Side-chain replacements in a minibinder against bacterial E2 family protein E

The target was E2 family protein E from bacteria, possibly a single domain of it.

Target sequence: MLTDILLQEIAGLRDGGYKVELIEGDGFANIILDDYPLPPMYNKQSTRLLLRIPISYPNGNPDMFWTAPDLLCEDGRTPTNADSLEDHLGQQWRRFSWHPQGWNPSIGNLSMYLEFVNNGLARAVKSNQ

Starting binder sequence: QVKEFLRAMIKSEDMTVAEFLRERGVSGLSGSALFSLLHELIVLAKKKLREEGDKMSPEELERYEKILKELQEAKDEAFEEMLEEDENNN

Folding the sequences together gives this model.
Amino acid sequence: MLTDILLQEIAGLRDGGYKVELIEGDGFANIILDDYPLPPMYNKQSTRLLLRIPISYPNGNPDMFWTAPDLLCEDGRTPTNADSLEDHLGQQWRRFSWHPQGWNPSIGNLSMYLEFVNNGLARAVKSNQ
Amino acid sequence: QVKEFLRAMIKSEDMTVAEFLRERGVSGLSGSALFSLLHELIVLAKKKLREEGDKMSPEELERYEKILKELQEAKDEAFEEMLEEDENNN
């Protein structure tokens, strides 16, 4: 059963302009954001984005994030820490194995988690010279 | 709030997005903070176009499209500063 806090935060994301689908399954509140803007240097300008929020949220914090499976760096390389493809919700996704640092369940929210996602996407596309 | 910021930006037809950001003192934000603000502004502007675009005049549509283009340019610039901050903070 989803908490009122999570449902309020999803409503806030929709109010802020995100196209959000919510699908419960496998012990998670699965949140798909459509047409999520990407930073430069990816092979796309936007992607679908999957967040897997534990049902125990906010006591359980989210970790990692998933994109369309064909999301790559514009030069064809796999983004850093994003080698794995996983099946979720009957679809294939690219897993970004990035982990939030310093997450505090008492004050963390989905907007802050998306800041973590944005930083992770930016770091993952950075080329090693 | 991001909604109020976007509304003011749309109304400021005499300046570019870059000029608007400087005049509001936003250019003093860190690269990651500026990138996040620009990302949110783009998401909200796209929502406005998606939901209200069929009711907009041609002039309003042109204004939103111009603002979106300029926001995307500003975000690309903020991205470079964000990467420089990351190298320093490692």

All structures and binding effects described here were computational predictions, not measurements.

The first mutant combined V43A, in the binder's third helix, with F79Y, in its fourth, and was less likely to bind, by the model, than the starting design. One replacement shortened a hydrophobic side chain and the other added a hydroxyl to an aromatic ring. Neither design could be placed reliably on the target, so contacts offered no explanation. The starting design remained the template, the best design so far and the basis for the next mutant.

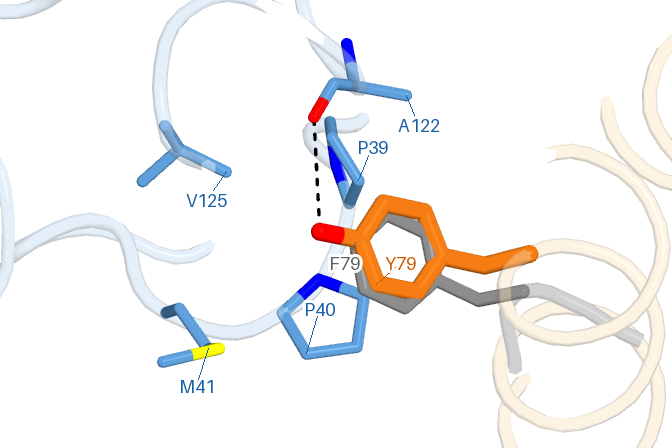
F79Y near target Pro39, Pro40, Met41, Ala122 and Val125, with the old side chain in gray, the new one in orange and target residues in blue. These views use one predicted model apiece and draw its polar contacts as dashes; only those that persist from model to model count as bonds in the text.

R50H, in the third helix, was expected to hurt binding. It exchanged a long, positively charged side chain for a shorter, mostly neutral ring, but the binder's position was again too uncertain to show why this mattered. Arg50 was retained.

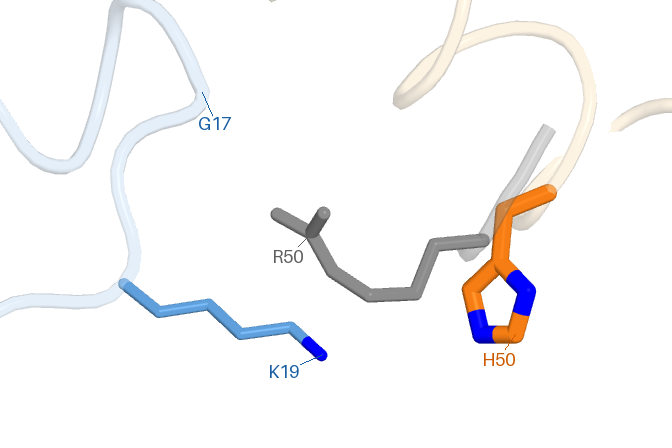
R50H with target Gly17 and Lys19.

S36N, in the same helix, was predicted to stabilize the complex greatly. The binder now had a well-defined position, in which its Asn36 lay against target Glu115 and formed hydrogen bonds with target Asn118 and Asn119. Asparagine extends farther than serine without adding charge, and that reach probably let it anchor the binder to this polar stretch of target helix. The mutant became the template.

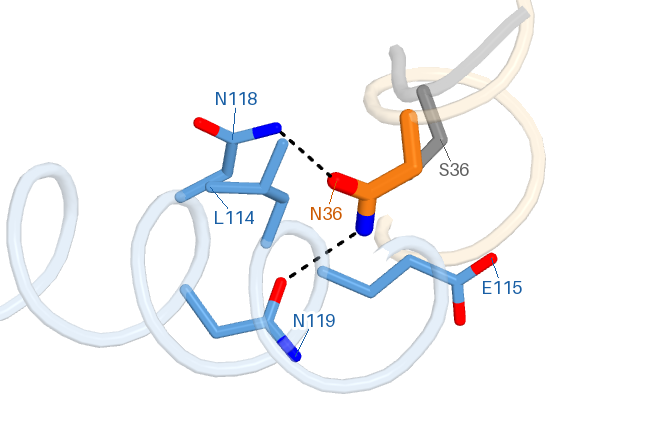
S36N with target Leu114, Glu115, Asn118 and Asn119.

The V43H mutant was much less likely to bind, by the model. In the template, binder Val43 nestled against target Gly17, Tyr18 and Pro37, whereas the mutant had no dependable placement. A larger, polar ring may have fitted poorly in a close, largely nonpolar spot, and the replacement was dropped.

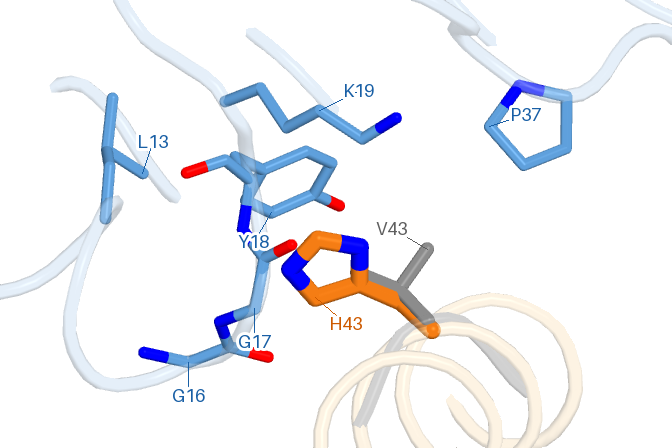
V43H laid onto the template's pose, with target Gly17, Tyr18, Pro37 and their neighbors.

V43A, tested alone, was expected to hurt binding severely. The binder again lost its defined position. Alanine lacks the branched methyl groups with which valine met target Gly17, Tyr18 and Pro37, and this template apparently had too little support elsewhere to spare that packing. Val43 stayed.

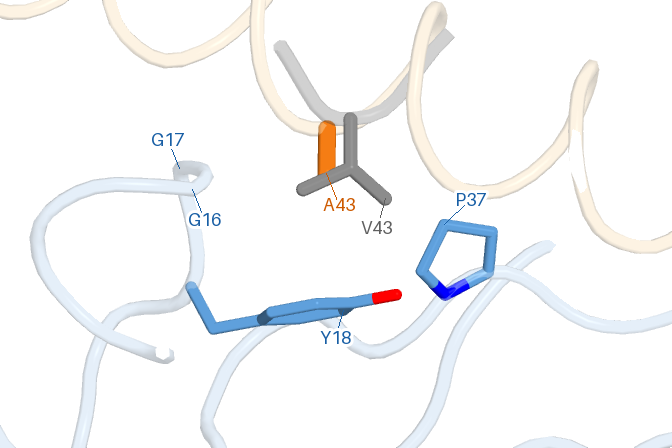
V43A with target Gly16, Gly17, Tyr18 and Pro37.

Together, E40K and K47R in the third helix were predicted to leave the stability of the complex about the same. Binder Glu40 had sat near the like charge of target Glu115, and Lys40 formed a salt bridge there instead. Binder Lys47 had rested on target Asp15 and Gly17; Arg47 kept the Gly17 contact and hydrogen-bonded to the backbone of target Arg14 and Asp15. Binder Lys3 and Lys75 also gained contacts, but binder Met82 came away from target Asn119 and Ala122. The gains and losses may have canceled, and neither replacement was kept.

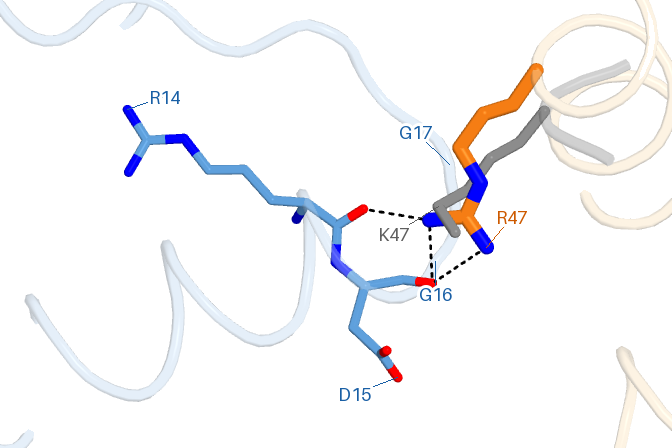
K47R with target Arg14, Asp15, Gly16 and Gly17.

S32L, in the third helix, was predicted to destabilize the complex sharply. Binder Ser32 had made a hydrogen bond to target Asn119, while the leucine mutant could not be positioned with confidence. Leucine has no hydroxyl, but its greater bulk against a polar surface may have been the larger problem. The template was unchanged.

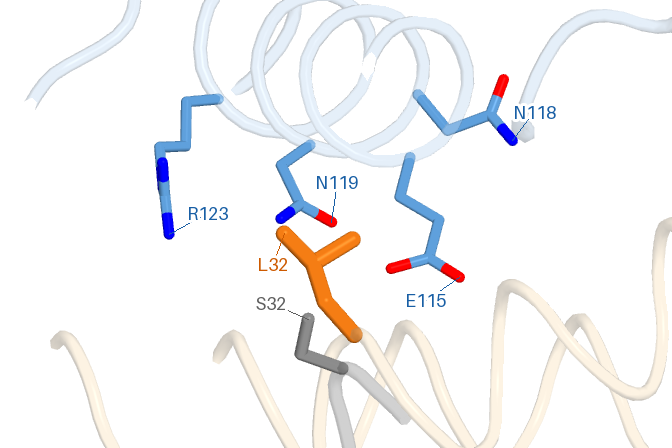
S32L laid onto the template's pose, with target Glu115, Asn118, Asn119 and Arg123.

M82F, in the fourth helix, was expected to help binding. Binder Met82 had touched target Asn119 and Ala122; Phe82 covered the same residues and reached target Arg123 as well. Binder Phe35 also came into contact with target Ala122. A broad, rigid ring probably covered the small alanine and the flanking side chains better than flexible methionine did. This mutant became the template.

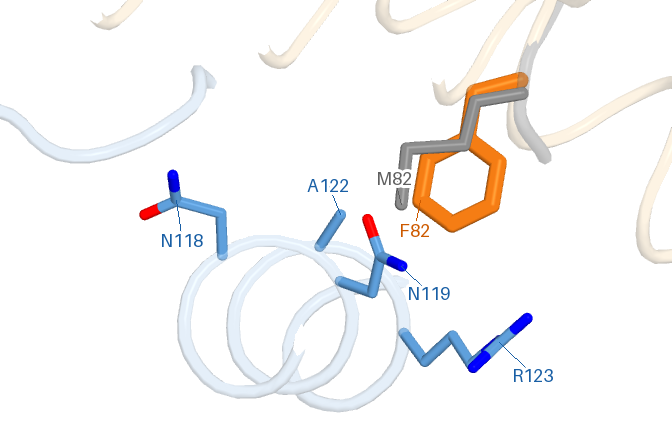
M82F with target Asn118, Asn119, Ala122 and Arg123.

With N36E, the binder was far less likely to bind, by the model. Its Glu36 still hydrogen-bonded to target Asn118, but lost the bond to target Asn119 and brought a negative charge up against target Glu115. Binder Phe35 withdrew from target Asn118 and Ala122, and binder His39 lost its hydrogen bond to target Tyr36. Charge repulsion was a plausible cause of this wider loosening, and Asn36 was retained.

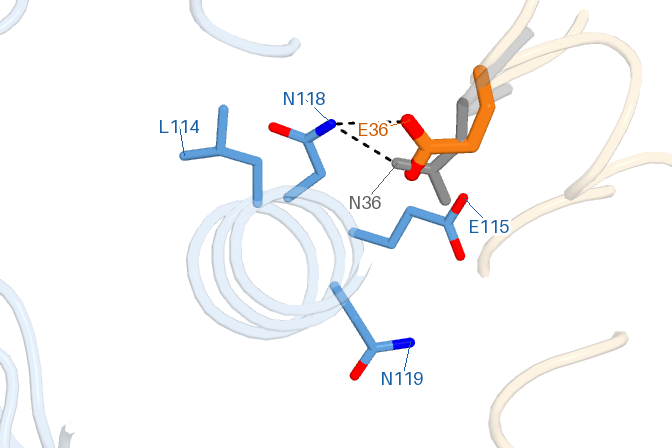
N36E with target Leu114, Glu115, Asn118 and Asn119.

The pair F79L and L83M, both in the fourth helix, was predicted to destabilize the complex greatly. Binder Phe79 had spanned target Pro39, Pro40, Met41, Ala122 and Val125, a hydrophobic patch where a loop meets a helix, but Leu79 reached only Pro40. Binder Leu83 had touched target Ala122 and Lys126, and Met83 kept only the latter. Binder Phe35, His39 and Asp76 lost contacts too. Removal of the ring seemed the likelier cause, although the replacements were not separated here. Both were discarded.

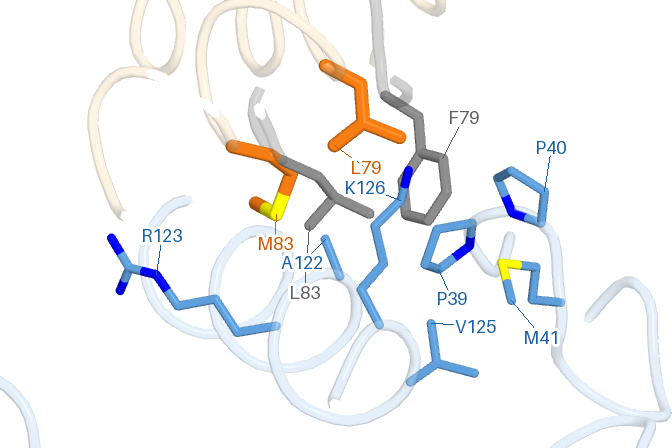
F79L and L83M with target Pro39, Pro40, Met41, Ala122, Val125 and Lys126.

K46Q in the third helix and K75F in the fourth were together expected to help binding. Binder Lys46 had made no lasting contact, and Gln46 only grazed target Pro37. Binder Lys75 had brushed target Pro37, Leu38 and Pro39, whereas Phe75 settled on Pro39. Binder His39 gave up its hydrogen bond to target Tyr36, but gained one to the backbone of target Pro37 and moved against target Tyr18. Aromatic rings pack well on proline, which could account for the gain, though neither replacement was tested alone. Both were carried into the new template.

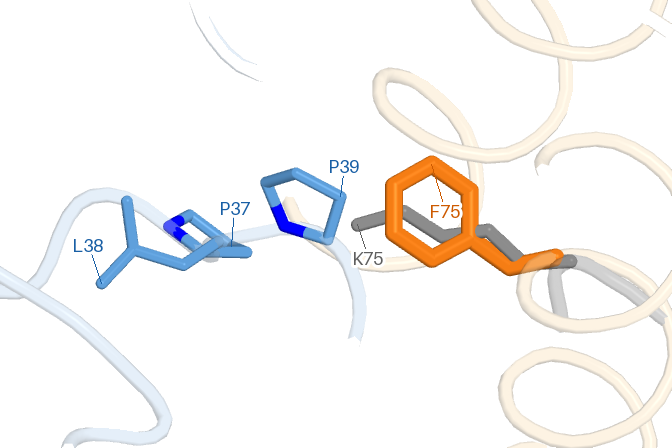
K75F with target Pro37, Leu38 and Pro39.

A mutant combining V43A and L83M was about as likely to bind as the template, by the model. Binder Ala43 kept target Gly17 and Tyr18 but no longer reached Pro37, while binder Met83 added target Arg123 to the contacts leucine had made with Ala122 and Lys126. Binder Phe75 and Phe79 extended to target Leu38 and Lys126, respectively, whereas binder Ser32 lost its bond to target Asn119 and binder Phe82 left target Arg123.

V43A alone had been very damaging in an earlier template, so either the added aromatic packing or Met83 may have compensated here. The tolerance of methionine also pointed, without proof, to F79L as the trouble in the earlier pair. Neither replacement was adopted.

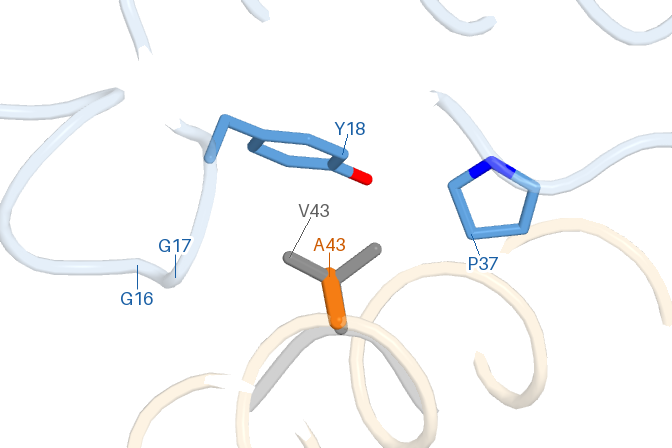
V43A with target Gly16, Gly17, Tyr18 and Pro37.

H39N, in the third helix, was expected to hurt binding badly. Binder His39 had fitted among target Tyr18, Tyr36, Pro37 and Asn118, with hydrogen bonds to Tyr18 and the Pro37 backbone. With asparagine, no reliable arrangement of the complex emerged. An amide can also form hydrogen bonds, so the size and geometry of the imidazole ring probably mattered beyond its polarity. His39 was kept.

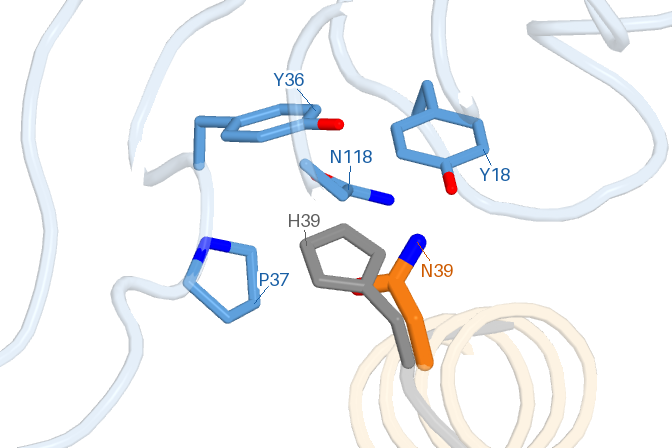
H39N laid onto the template's pose, with target Tyr18, Tyr36, Pro37 and Asn118.

N36W, paired with D86E in the fourth helix, was predicted to have little net effect on the complex. Binder Trp36 gave up the hydrogen bonds of asparagine and instead lay across target Leu114, Glu115 and Asn118. Binder Glu86 preserved the salt bridge that aspartate had made with target Arg123, though not its close packing. Binder Phe35 and His39 lost some contact with the target's proline-rich loop, and binder Glu40 moved away from target Glu115. The broad, uncharged ring may have made up in surface contact for the missing hydrogen bonds. The template stayed as it was.

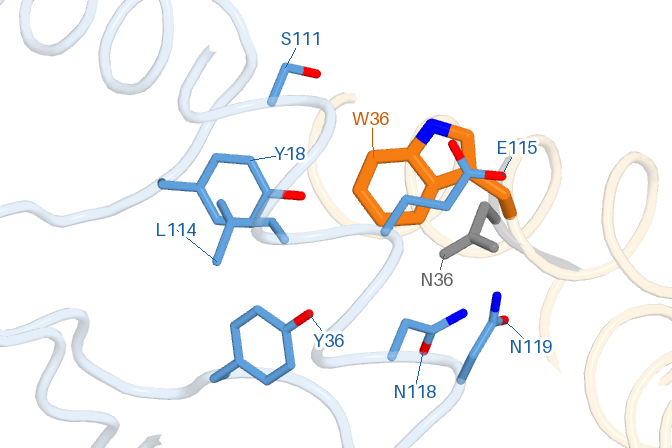
N36W with target Leu114, Glu115, Asn118, Asn119 and nearby residues.

K48M, in the third helix, was expected neither to help nor to hurt appreciably. Neither lysine nor methionine at this binder position made sustained contact with the target, which probably explained why removing the charge mattered so little. It was not carried forward.

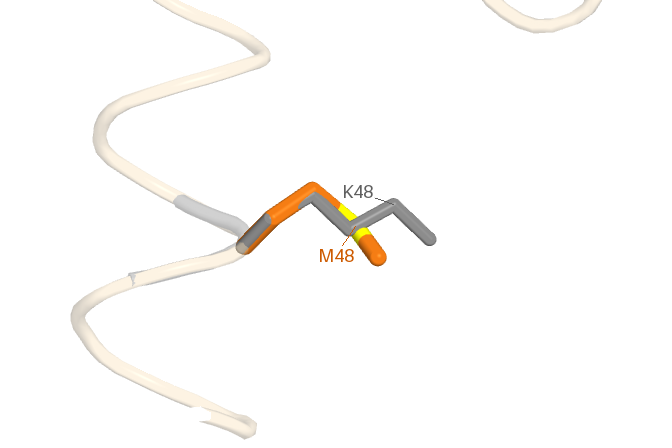
K48M, with no target residue near enough to be drawn.

D86E on its own left the binder roughly as likely to bind, by the model. Like aspartate, binder Glu86 lay against target Arg123 and formed a salt bridge with it, suggesting that either length of acid could serve. Binder Ser32 lost its bond to target Asn119 and binder Phe82 lost touch with Arg123, at no evident net cost. Asp86 remained.

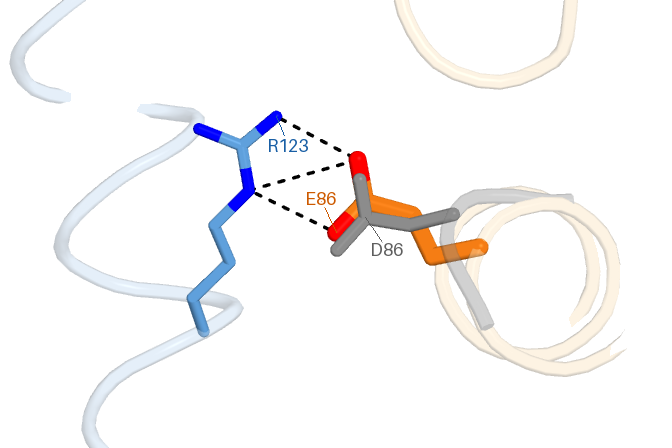
D86E with target Arg123.

The combination of E40D and D76N was predicted to change the stability of the complex very little. Binder Asp40 avoided the close approach to target Glu115 that glutamate had made, and hydrogen-bonded to target Tyr18. In the fourth helix, binder Asn76 rested on target Pro40 just as aspartate had, a contact that seemed not to need a charge. As in the mutant containing E40K, relieving the apparent repulsion brought no clear benefit, and the template was retained.

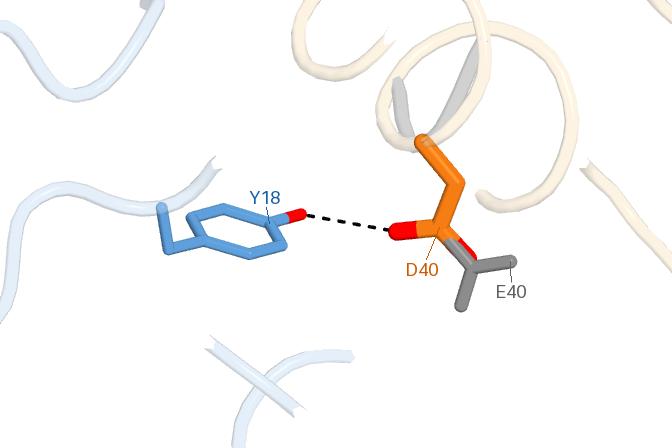
E40D with target Tyr18.

The best design overall carried S36N, K46Q, K75F and M82F. It was far more likely to bind, by the model, than the starting design, and its interface was predicted with confidence.

Final binder sequence: QVKEFLRAMIKSEDMTVAEFLRERGVSGLSGSALFNLLHELIVLAQKKLREEGDKMSPEELERYEKILKELQEAFDEAFEEFLEEDENNN

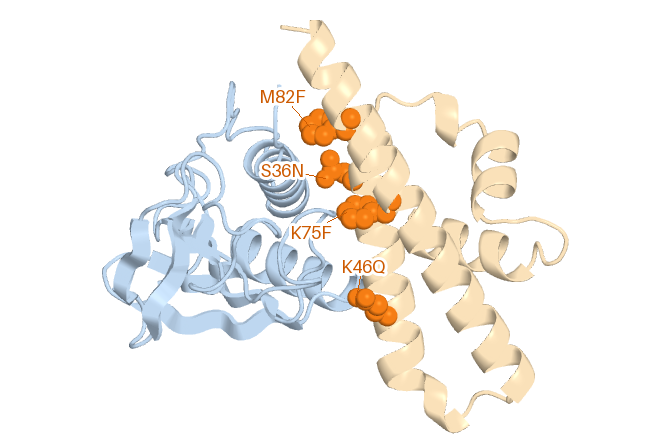
The whole final complex, with the target in pale blue, the binder in pale orange and side chains that differ from the start as orange spheres.

The predictions favored a binder whose third and fourth helices covered the target's Gly17 and Tyr18, its loop from Tyr36 to Met41, and its helical face from Glu115 to Val125. On the binder's third helix, they favored a small polar residue at position 32, histidine at 39 and compact, hydrophobic valine at 43. Position 36 did best with an uncharged side chain longer than serine: asparagine gave the large predicted gain, and tryptophan was tolerated. On the fourth helix, they favored phenylalanine at 79 over the hydrophobic patch and at 82 beside target Ala122, and probably at 75 against target Pro39. Leucine or methionine suited binder position 83, and either acid at 86 paired with target Arg123.

The predictions argued against bulky leucine at binder position 32, a negative charge at 36, loss of the ring at 39 and probably at 79, and histidine at 43 or 50. Alanine at 43 was tolerated only alongside other changes. Mutants altering binder positions 40, 47, 48 and 76 brought no clear predicted gain, even when they added a salt bridge or a hydrogen bond.